The target was the DUF7768 domain-containing protein, shown here as one chain: MKKVFVCSPYRGNIEKNTKRAVFAARVICNCGYIPVVPHLYFTQFLNDEDQFERIRGIEYGIELMKECDQLWLLGPEISKGMEYELEIAKEIRIPVILYDEELRRLNPKTLVLDERVDDRFLSIIKGLNCE
The binder was a 92-residue minibinder, and its starting sequence served as the first current lead: MSPAEQLKLEGNLVLGKDIQRRIKKKADTAKKPENKKRAEKLHKKVSKPLNKFAKAMKGSAAAKIKSYKKLVKVMNENGEDILFFLFSPEAQ

This is the structural model for those sequences.
């Protein structure tokens, strides 16, 4: 059964970010896949404001990503924590699906012309194995 | 101190030593002089309270907790630099 890593923001508007990640997890379940959503899980018992616990959360998420078959990138906003995850995604060449704010798929072939993303997003995803 | 608190301190000592070692490696292998200086400064800042914490783990519960709090303060104050050297490809 395929495992899908969700790369999405947590910090900032935590309530909105959490609800969006929950919605993505439900969509993944409806596809018949296993959602792996680090910030829905690790934040239950790790305090992101404690540096030891933040580092543990990032490292645990990376180890779980290595066990996943696919990564869903919930953009267009990309946080610093997401950038660290995406650098690993480039290294392991995990297939990446790009999504906009409303969980609609972005087409990598026409992305340069897509008004939903900006130059920063395009720069960050360069080198990812996007499908 | 509770067994759970003891386990937390033991686990964070192990993690702290791993972080110290990884920062040292970044300093030793740095390609950019500014990254080398930055990593060396960070390693020095982290090493002193970490070494004190390691020694305190052989002592009383009060000594362990006091040294741990000092270490956490330093780790939090240097959090962005620590994450940079652990996870950023620009830390070459």
């Amino acid at each position: 059964m395929k495992k899908v890593f969700v790369c999405s923001p947590y910090r900032g508007n935590i309530e909105k970010n959490t609800k969006r990640a929950v919605f993505a997890a439900r969509v993944i379940c409806n596809c018949g896949y296993i959602p792996v959503v680090p910030h829905l899980y690790f934040t239950q018992f790790l305090n992101d404001e404690d540096q030891f616990e933040r580092i543990r959360g990032i490292e645990y998420g990376i180890e779980l990503m290595k066990e996943c078959d696919q990564l869903w990138l919930l953009g267009p906003e990309i946080s610093k924590g997401m950038e660290y995850e995406l650098e690993i995604a480039k290294e392991i060449r995990i297939p990446v699906i790009l999504y906009d704010e409303e969980l609609r798929r972005l087409n990598p072939k026409t992305l340069v012309l897509d008004e939903r993303v900006d130059d920063r997003f395009l720069s960050i995803i360069k080198g990812l194995n996007c499908e | 101190m509770s067994p759970a608190e003891q386990l937390k301190l033991e686990g964070n000592l192990v993690l702290g030593k791993d972080i110290q070692r990884r920062i040292k490696k970044k300093a030793d292998t740095a390609k950019k002089p500014e990254n080398k200086k930055r990593a060396e400064k960070l390693h020095k800042k982290v090493s002193k309270p970490l070494n004190k914490f390691a020694k305190a783990m052989k002592g009383s519960a009060a000594a362990k907790i006091k040294s741990y709090k000092k270490l956490v303060k330093v780790m939090n104050e240097n959090g962005e630099d620590i994450l940079f050297f652990l996870f950023s490809p620009e830390a070459q």
Every complex described here was a predicted structure, and every effect on binding was computed from such predictions rather than measured.

The first variant carried a single substitution, leucine 71 to methionine, in the binder's third helix. Leu71 rested against the target's Phe52. The change was predicted to be tolerated, with binding about the same as before, so the starting design remained the current lead. Met71 still covered target Phe52, although binder Leu83, a residue not altered, no longer touched target Arg54. Leucine and methionine are both nonpolar and similar in size, which probably explains why one could stand in for the other.

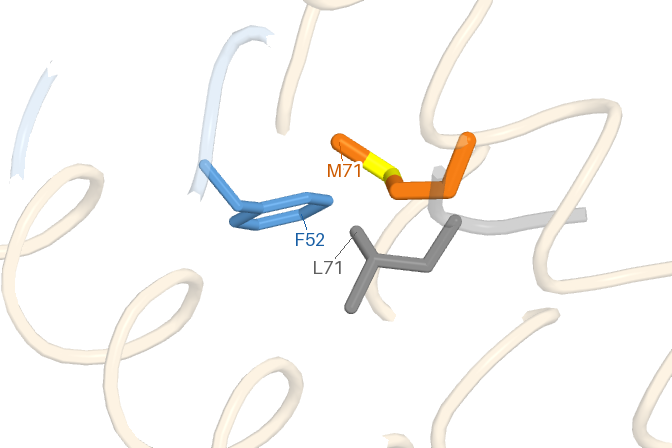
Leucine 71 to methionine, with the old side chain in gray, the new one in orange and the target's Phe52 in blue. The close-ups each come from a single predicted structure, whose polar contacts are dashed; the text follows the consensus of the predictions, so the two can differ.

Next came two substitutions together: leucine 15 to valine in helix 1 and phenylalanine 87 to leucine in helix 4. Leu15 lay against target Phe52 and Arg56, while Phe87 reached target Ile58, Glu59, Ile62 and Tyr84. The pair was predicted to impair binding, and the lead stayed as it was. Val15 made only marginal contact with Phe52 and Arg56, whereas Leu87 kept all four of its predecessor's neighbors. Both new side chains are smaller than the old ones, so lost packing is a plausible cause, but this variant alone could not divide the blame between them.

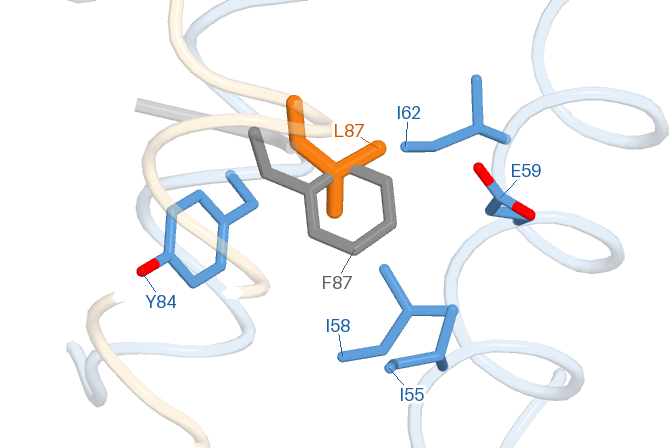
Phenylalanine 87 to leucine, beside target residues Ile55, Ile58, Glu59, Ile62 and Tyr84.

The third variant paired asparagine 76 to glutamine, in helix 3, with glycine 79 to asparagine, in the loop that follows. Both old residues held target Gln51: the side chain of Asn76 hydrogen-bonded to its backbone, and Gly79 bonded to it through its own backbone. Predicted binding was weaker, and the lead was kept. Gln76 touched Gln51 without the hydrogen bond, while Asn79 did form one. Binder Lys8 gained a salt bridge with target Asp50, but Asn12 lost its hydrogen bond to Arg56, and Leu83 and Leu86 lost contact with Arg54 and Ile55. The longer glutamine may have suited the site less well than asparagine, though the two changes were not separated.

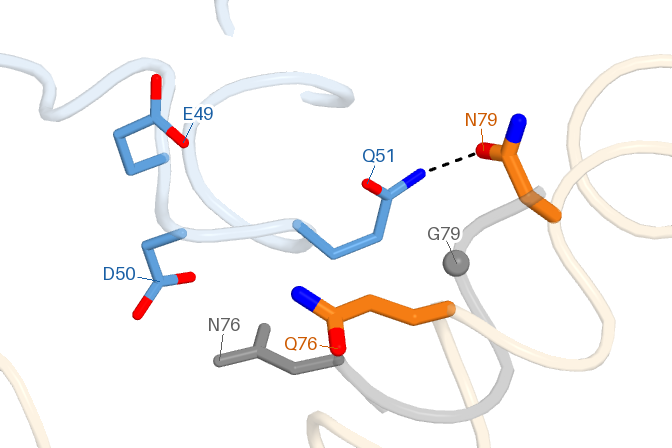
Asparagine 76 to glutamine and glycine 79 to asparagine, near target residues Glu49, Asp50 and Gln51.

Phenylalanine 84 to arginine was then tried in helix 4. The binder's Phe84 sat at the margin of the interface, only grazing the target's Tyr84. Swapping a large aromatic side chain for a charged one made no real difference to predicted binding, and the lead did not change. Arg84 grazed the same target tyrosine just as lightly. A residue with so little contact probably has little influence, whatever its chemistry.

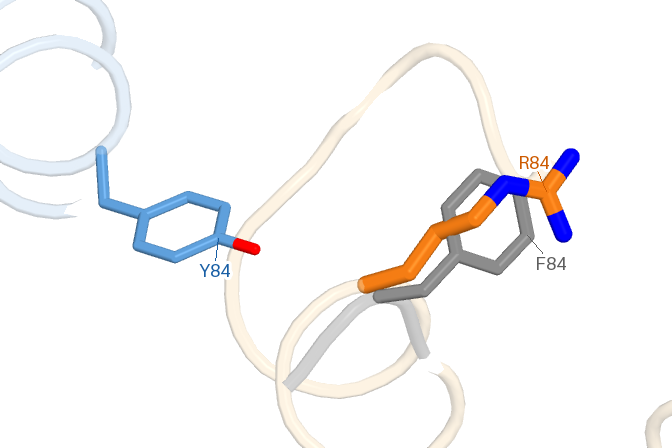
Phenylalanine 84 to arginine on the binder, with the target's Tyr84.

Another double variant joined methionine 75 to isoleucine, in helix 3, with serine 88 to phenylalanine, in the loop after helix 4. Met75 lay on target Gln51 and Phe52; Ser88 was merely close to target Tyr84. Together the substitutions were predicted to be neutral, and the current lead was retained. Ile75 kept both of the old contacts, and Phe88 added new ones with Tyr84 and Glu87. Against that, Gly79 lost its backbone hydrogen bond to Gln51, Leu83 lost Arg54, Phe87 lost Tyr84, and binder Glu90 came near target Glu87, which has the same charge. The new aromatic contacts may simply have been offset by these losses.

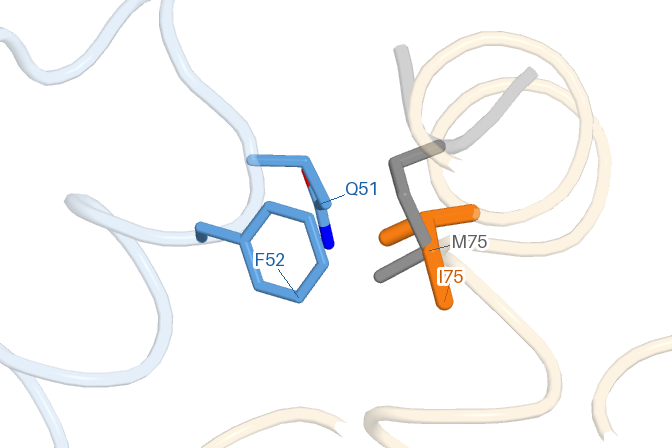
Methionine 75 to isoleucine, beside target residues Gln51 and Phe52.

Leucine 15 to valine returned, this time by itself. In the lead, Leu15 still covered target Phe52 and Arg56. The substitution was predicted to destabilize the complex, so leucine stayed. Val15 touched the same two residues, but binder Asn12 lost its hydrogen bond to Arg56 and Leu83 its contact with Arg54. Valine is shorter than leucine and probably filled the space less fully. The result also showed that this change was enough to weaken predicted binding without any edit at position 87.

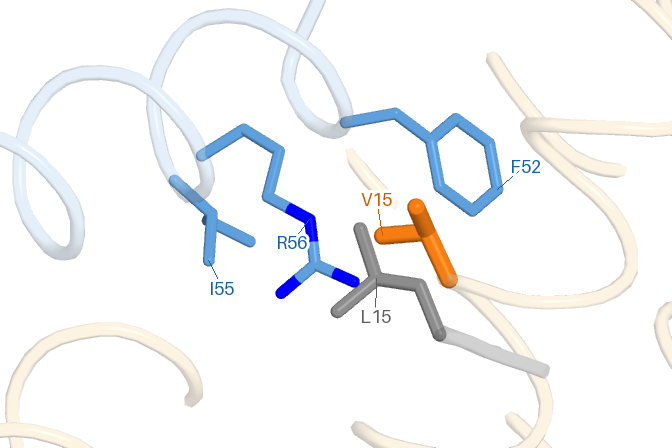
Leucine 15 to valine, with target residues Phe52, Ile55 and Arg56.

At the same position, leucine 15 to isoleucine offered a side chain of equal size, again in place of one resting on Phe52 and Arg56. It too was predicted to impair binding, and the lead was unchanged. Ile15 kept both contacts, while the backbone hydrogen bond from Gly11 to Arg56 and the contact between Leu83 and Arg54 disappeared. Because isoleucine is as large and as nonpolar as leucine, size alone cannot account for the result; its different branching may have mattered.

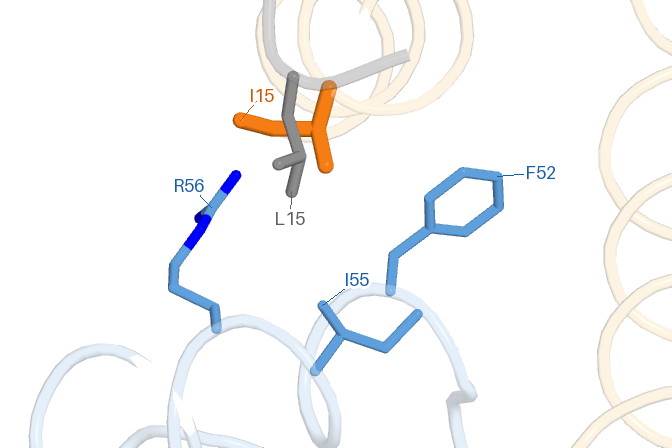
Leucine 15 to isoleucine, with target residues Phe52, Ile55 and Arg56.

Tyrosine 68 to leucine, in helix 3, was combined with isoleucine 82 to valine, in helix 4. Tyr68 stacked its bulk on target Phe52, and Ile82 had only slight contact with Gln51 and Ile55. Predicted binding was weaker with the pair in place, and neither change was carried forward. Leu68 had no lasting contact with the target, while Val82 sat much as Ile82 had. Loss of the large aromatic side chain over Phe52 is the likelier explanation, but the two substitutions were never tested apart.

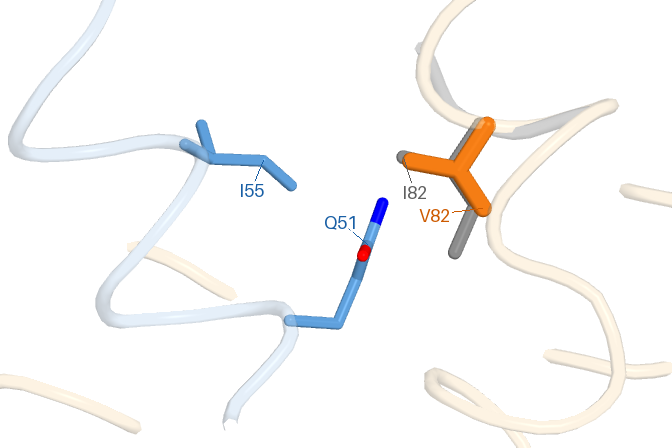
Isoleucine 82 to valine, beside target residues Gln51 and Ile55.

Two neighbors in helix 1 changed next: asparagine 12 to arginine and leucine 15 to glutamine. Asn12 touched target Phe52 and hydrogen-bonded to Arg56, and Leu15 covered the same two residues. This variant was predicted to improve binding and became the current lead, so Arg12 and Gln15 were carried forward. Arg12 still touched Phe52 and now formed a salt bridge with target Glu53. Gln15 kept both of leucine's contacts and added a side-chain hydrogen bond to the backbone of Phe52. The backbone hydrogen bond from Gly11 to Arg56 was lost. Opposite charges at Glu53 and the added polar bond probably both helped, although their shares are unknown.

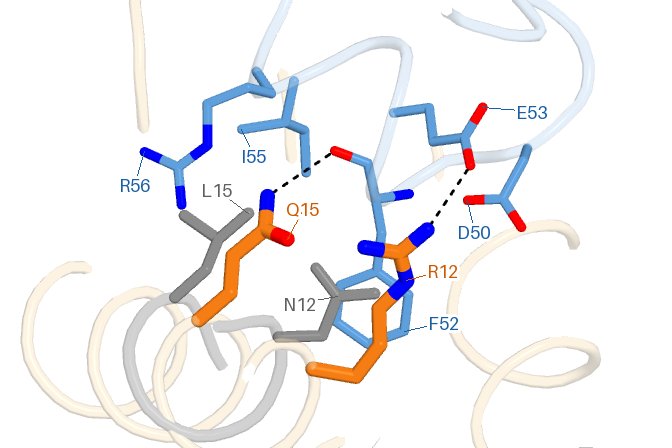
Asparagine 12 to arginine and leucine 15 to glutamine, near target residues Asp50, Phe52, Glu53, Ile55 and Arg56.

With the new lead as background, leucine 71 was changed again, now to threonine. Leu71 still lay on target Phe52. The substitution was predicted to impair binding, and leucine was kept. Thr71 remained in contact with Phe52, and no other contact changed, so the contact list does not itself explain the drop. Threonine is smaller and more polar than either leucine or methionine, and so is probably a poorer partner for an aromatic ring.

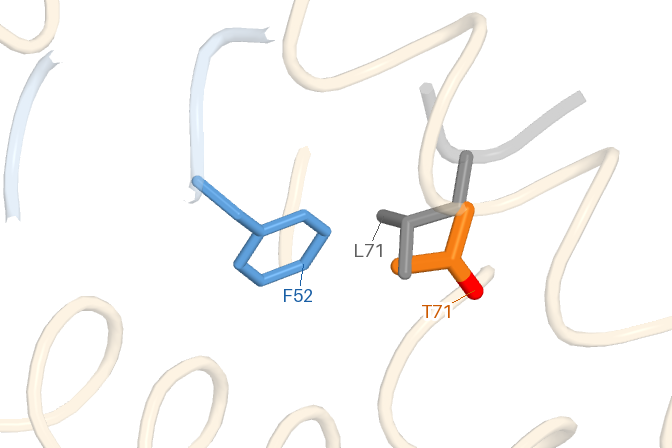
Leucine 71 to threonine, beside the target's Phe52.

Glutamine 15 to tyrosine was then joined by leucine 83 to methionine in helix 4. Gln15 held the backbone of Phe52 and touched Phe52 and Arg56; Leu83 now contacted target Arg54, Ile58 and Tyr84. The combination was predicted to be severely damaging, and the lead stood. Tyr15 still touched Phe52 and Arg56 and hydrogen-bonded to the backbone of Arg56 and to Glu59. Arg12 gained a salt bridge with Asp50, and Ile82 a contact with Ile55, but Ile19 lost Ile55 and Met83 lost Arg54. The bulkier tyrosine may have disturbed its surroundings, yet the contacts do not explain so large a fall, nor does the pair show which change caused it.

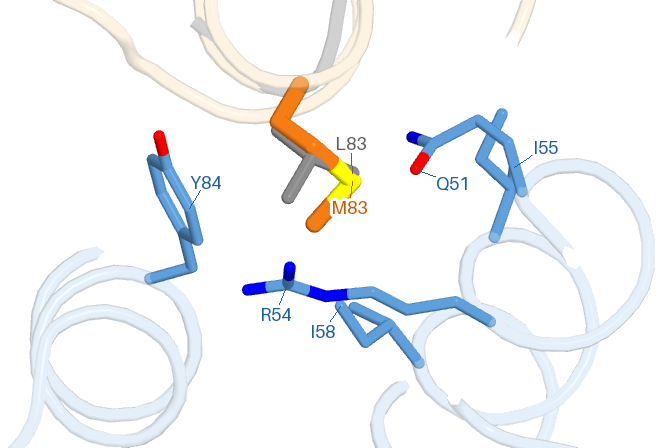
Leucine 83 to methionine, with target residues Gln51, Arg54, Ile55, Ile58 and Tyr84.

Glutamine 15 to valine tested a small nonpolar side chain in the new background, replacing the residue that bonded to the backbone of Phe52 and touched Phe52 and Arg56. Predicted binding was far weaker, and glutamine remained. Val15 reached only Phe52. Elsewhere, Ile19 lost its contact with Ile55 and Val72 its contact with Phe52. Valine's side chain is shorter and cannot form hydrogen bonds, which likely cost the complex both reach and a polar anchor.

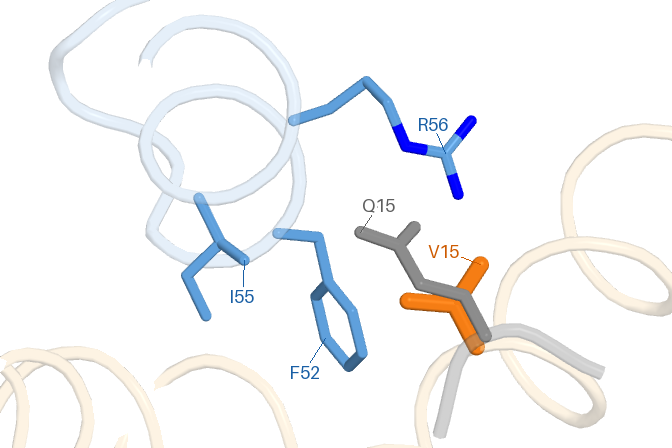
Glutamine 15 to valine, with target residues Phe52, Ile55 and Arg56.

Leucine 83 to phenylalanine followed as a single substitution. Leu83 rested against target Arg54, Ile58 and Tyr84. The larger aromatic residue was predicted to destabilize the complex, so the lead kept its leucine. Phe83 touched Gln51, Arg54, Ile55 and Tyr84, but no longer Ile58. Arg12 gained a salt bridge with Asp50, while Ile19 lost Ile55, Val72 lost Phe52, and Asn76 lost its hydrogen bond to the backbone of Gln51. The added bulk may have been accommodated only at the expense of these neighboring contacts.

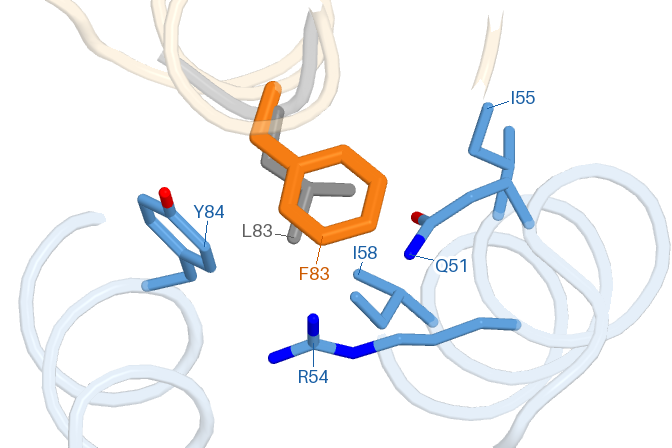
Leucine 83 to phenylalanine, with target residues Gln51, Arg54, Ile55, Ile58 and Tyr84.

In glutamine 15 to tryptophan, the largest natural side chain replaced the one that bonded to the backbone of Phe52 and touched Phe52 and Arg56. This, too, was predicted to impair binding, and Gln15 was retained. Trp15 spread over Phe52, Glu53 and Arg56. Arg12 gained a salt bridge with Asp50 and further contact with Glu53, and Ile82 reached Ile55, but Val72 lost Phe52. More contact did not mean stronger predicted binding; tryptophan's bulk and the missing hydrogen bond to Phe52 are the probable costs.

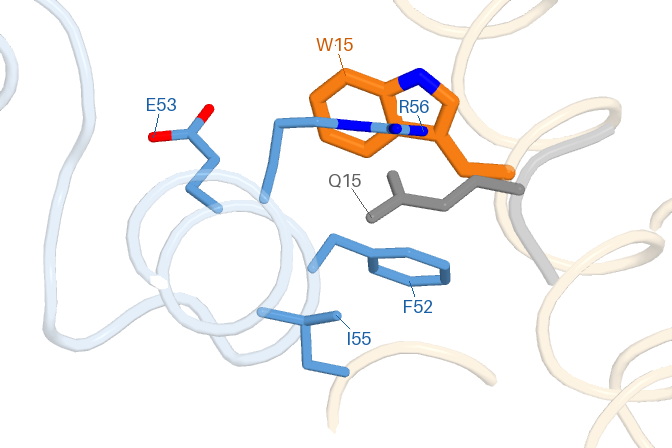
Glutamine 15 to tryptophan, near target residues Phe52, Glu53, Ile55 and Arg56.

Glycine 79 to tyrosine placed a large side chain in the loop where Gly79 had offered only a backbone hydrogen bond to Gln51. Predicted binding was weaker, and glycine stayed in the lead. Tyr79 lay on Gln51 and Arg54 and hydrogen-bonded to Arg54, and Arg12 gained a salt bridge with Asp50. In exchange, the backbone bond at position 79 was lost, as were the side-chain bond from Asn76 to Gln51, the contact of Val72 with Phe52 and that of Leu83 with Arg54. A side chain this large probably crowded a spot that had suited a residue with none.

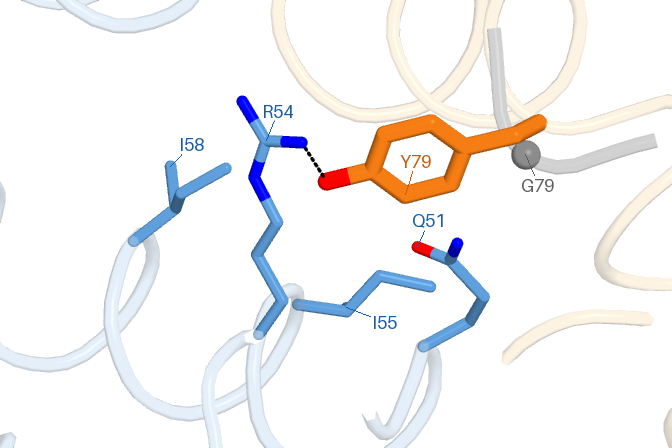
Glycine 79 to tyrosine, with target residues Gln51, Arg54, Ile55 and Ile58.

Phenylalanine 87 to serine altered the residue that reached target Ile55, Ile58, Glu59, Ile62 and Tyr84. The change was predicted to be highly damaging, and Phe87 was kept. Ser87 had only faint contact with the target, and Ile19 lost Ile55, though Leu83 gained it. A small polar side chain could hardly replace a large aromatic one among so many nonpolar neighbors, which is the likely reason.

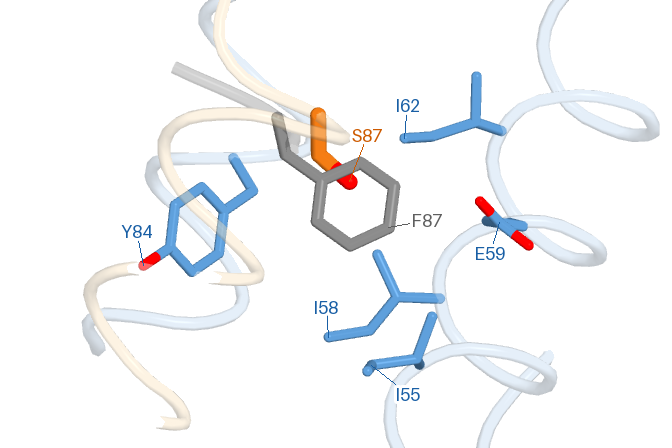
Phenylalanine 87 to serine, with target residues Ile55, Ile58, Glu59, Ile62 and Tyr84.

Leucine 83 to glutamate put a negative charge where Leu83 had touched Arg54, Ile58 and Tyr84. The substitution was predicted to be advantageous, and this variant became the current lead. Glu83 formed a salt bridge with Arg54, hydrogen-bonded to Gln51 and Tyr84, and stayed in contact with Arg54 and Tyr84. Gly79 lost its backbone hydrogen bond to Gln51, and Phe87 lost its contact with Ile62. Pairing with the positive charge of Arg54 probably outweighed those losses.

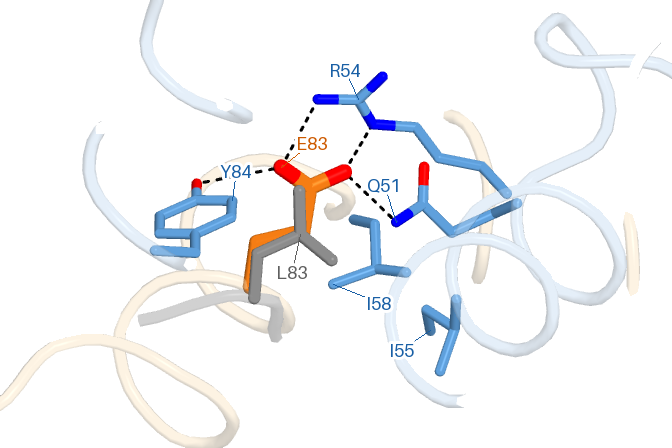
Leucine 83 to glutamate, with target residues Gln51, Arg54, Ile55, Ile58 and Tyr84.

That variant was the best overall, with predicted binding far stronger than the starting design's. It carried arginine 12, glutamine 15 and glutamate 83: MSPAEQLKLEGRLVQGKDIQRRIKKKADTAKKPENKKRAEKLHKKVSKPLNKFAKAMKGSAAAKIKSYKKLVKVMNENGEDIEFFLFSPEAQ

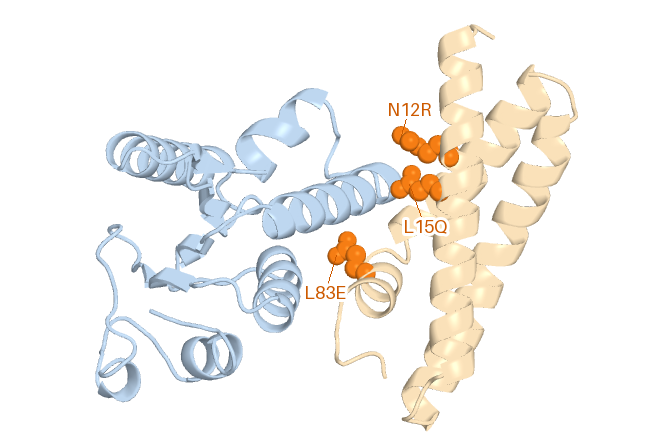
The complete final complex, with the target in pale blue, the binder in pale orange and the side chains that differ from the start as orange spheres.

The predictions favor a binder that covers the target's Phe52, fills the nonpolar patch around Ile55 and Ile58, and answers the charged residues at the edges. Over Phe52, position 71 calls for a nonpolar side chain such as leucine or methionine rather than threonine, and Tyr68 is probably worth keeping, though its loss was tested only alongside another change. Position 87 needs a large aromatic residue; serine was highly damaging there, while leucine was never judged alone.

Position 15 is demanding. Glutamine, able to hold the backbone of Phe52, is favored in the presence of Arg12, whereas valine, isoleucine and tryptophan all weakened predicted binding in the backgrounds where they were tried, and tyrosine did so in a pair. Arginine at position 12 suits the acidic Glu53, but its benefit was not separated from that of Gln15. At position 83, glutamate answers Arg54 better than leucine did, and phenylalanine is best avoided. Asn76 and Gly79 are best left alone near Gln51: tyrosine at 79 was harmful, and the changes to glutamine and asparagine failed together. Position 84, at the margin, tolerates change. Above all, the predictions favor matched charge and well-fitted side chains over sheer bulk or a longer list of contacts.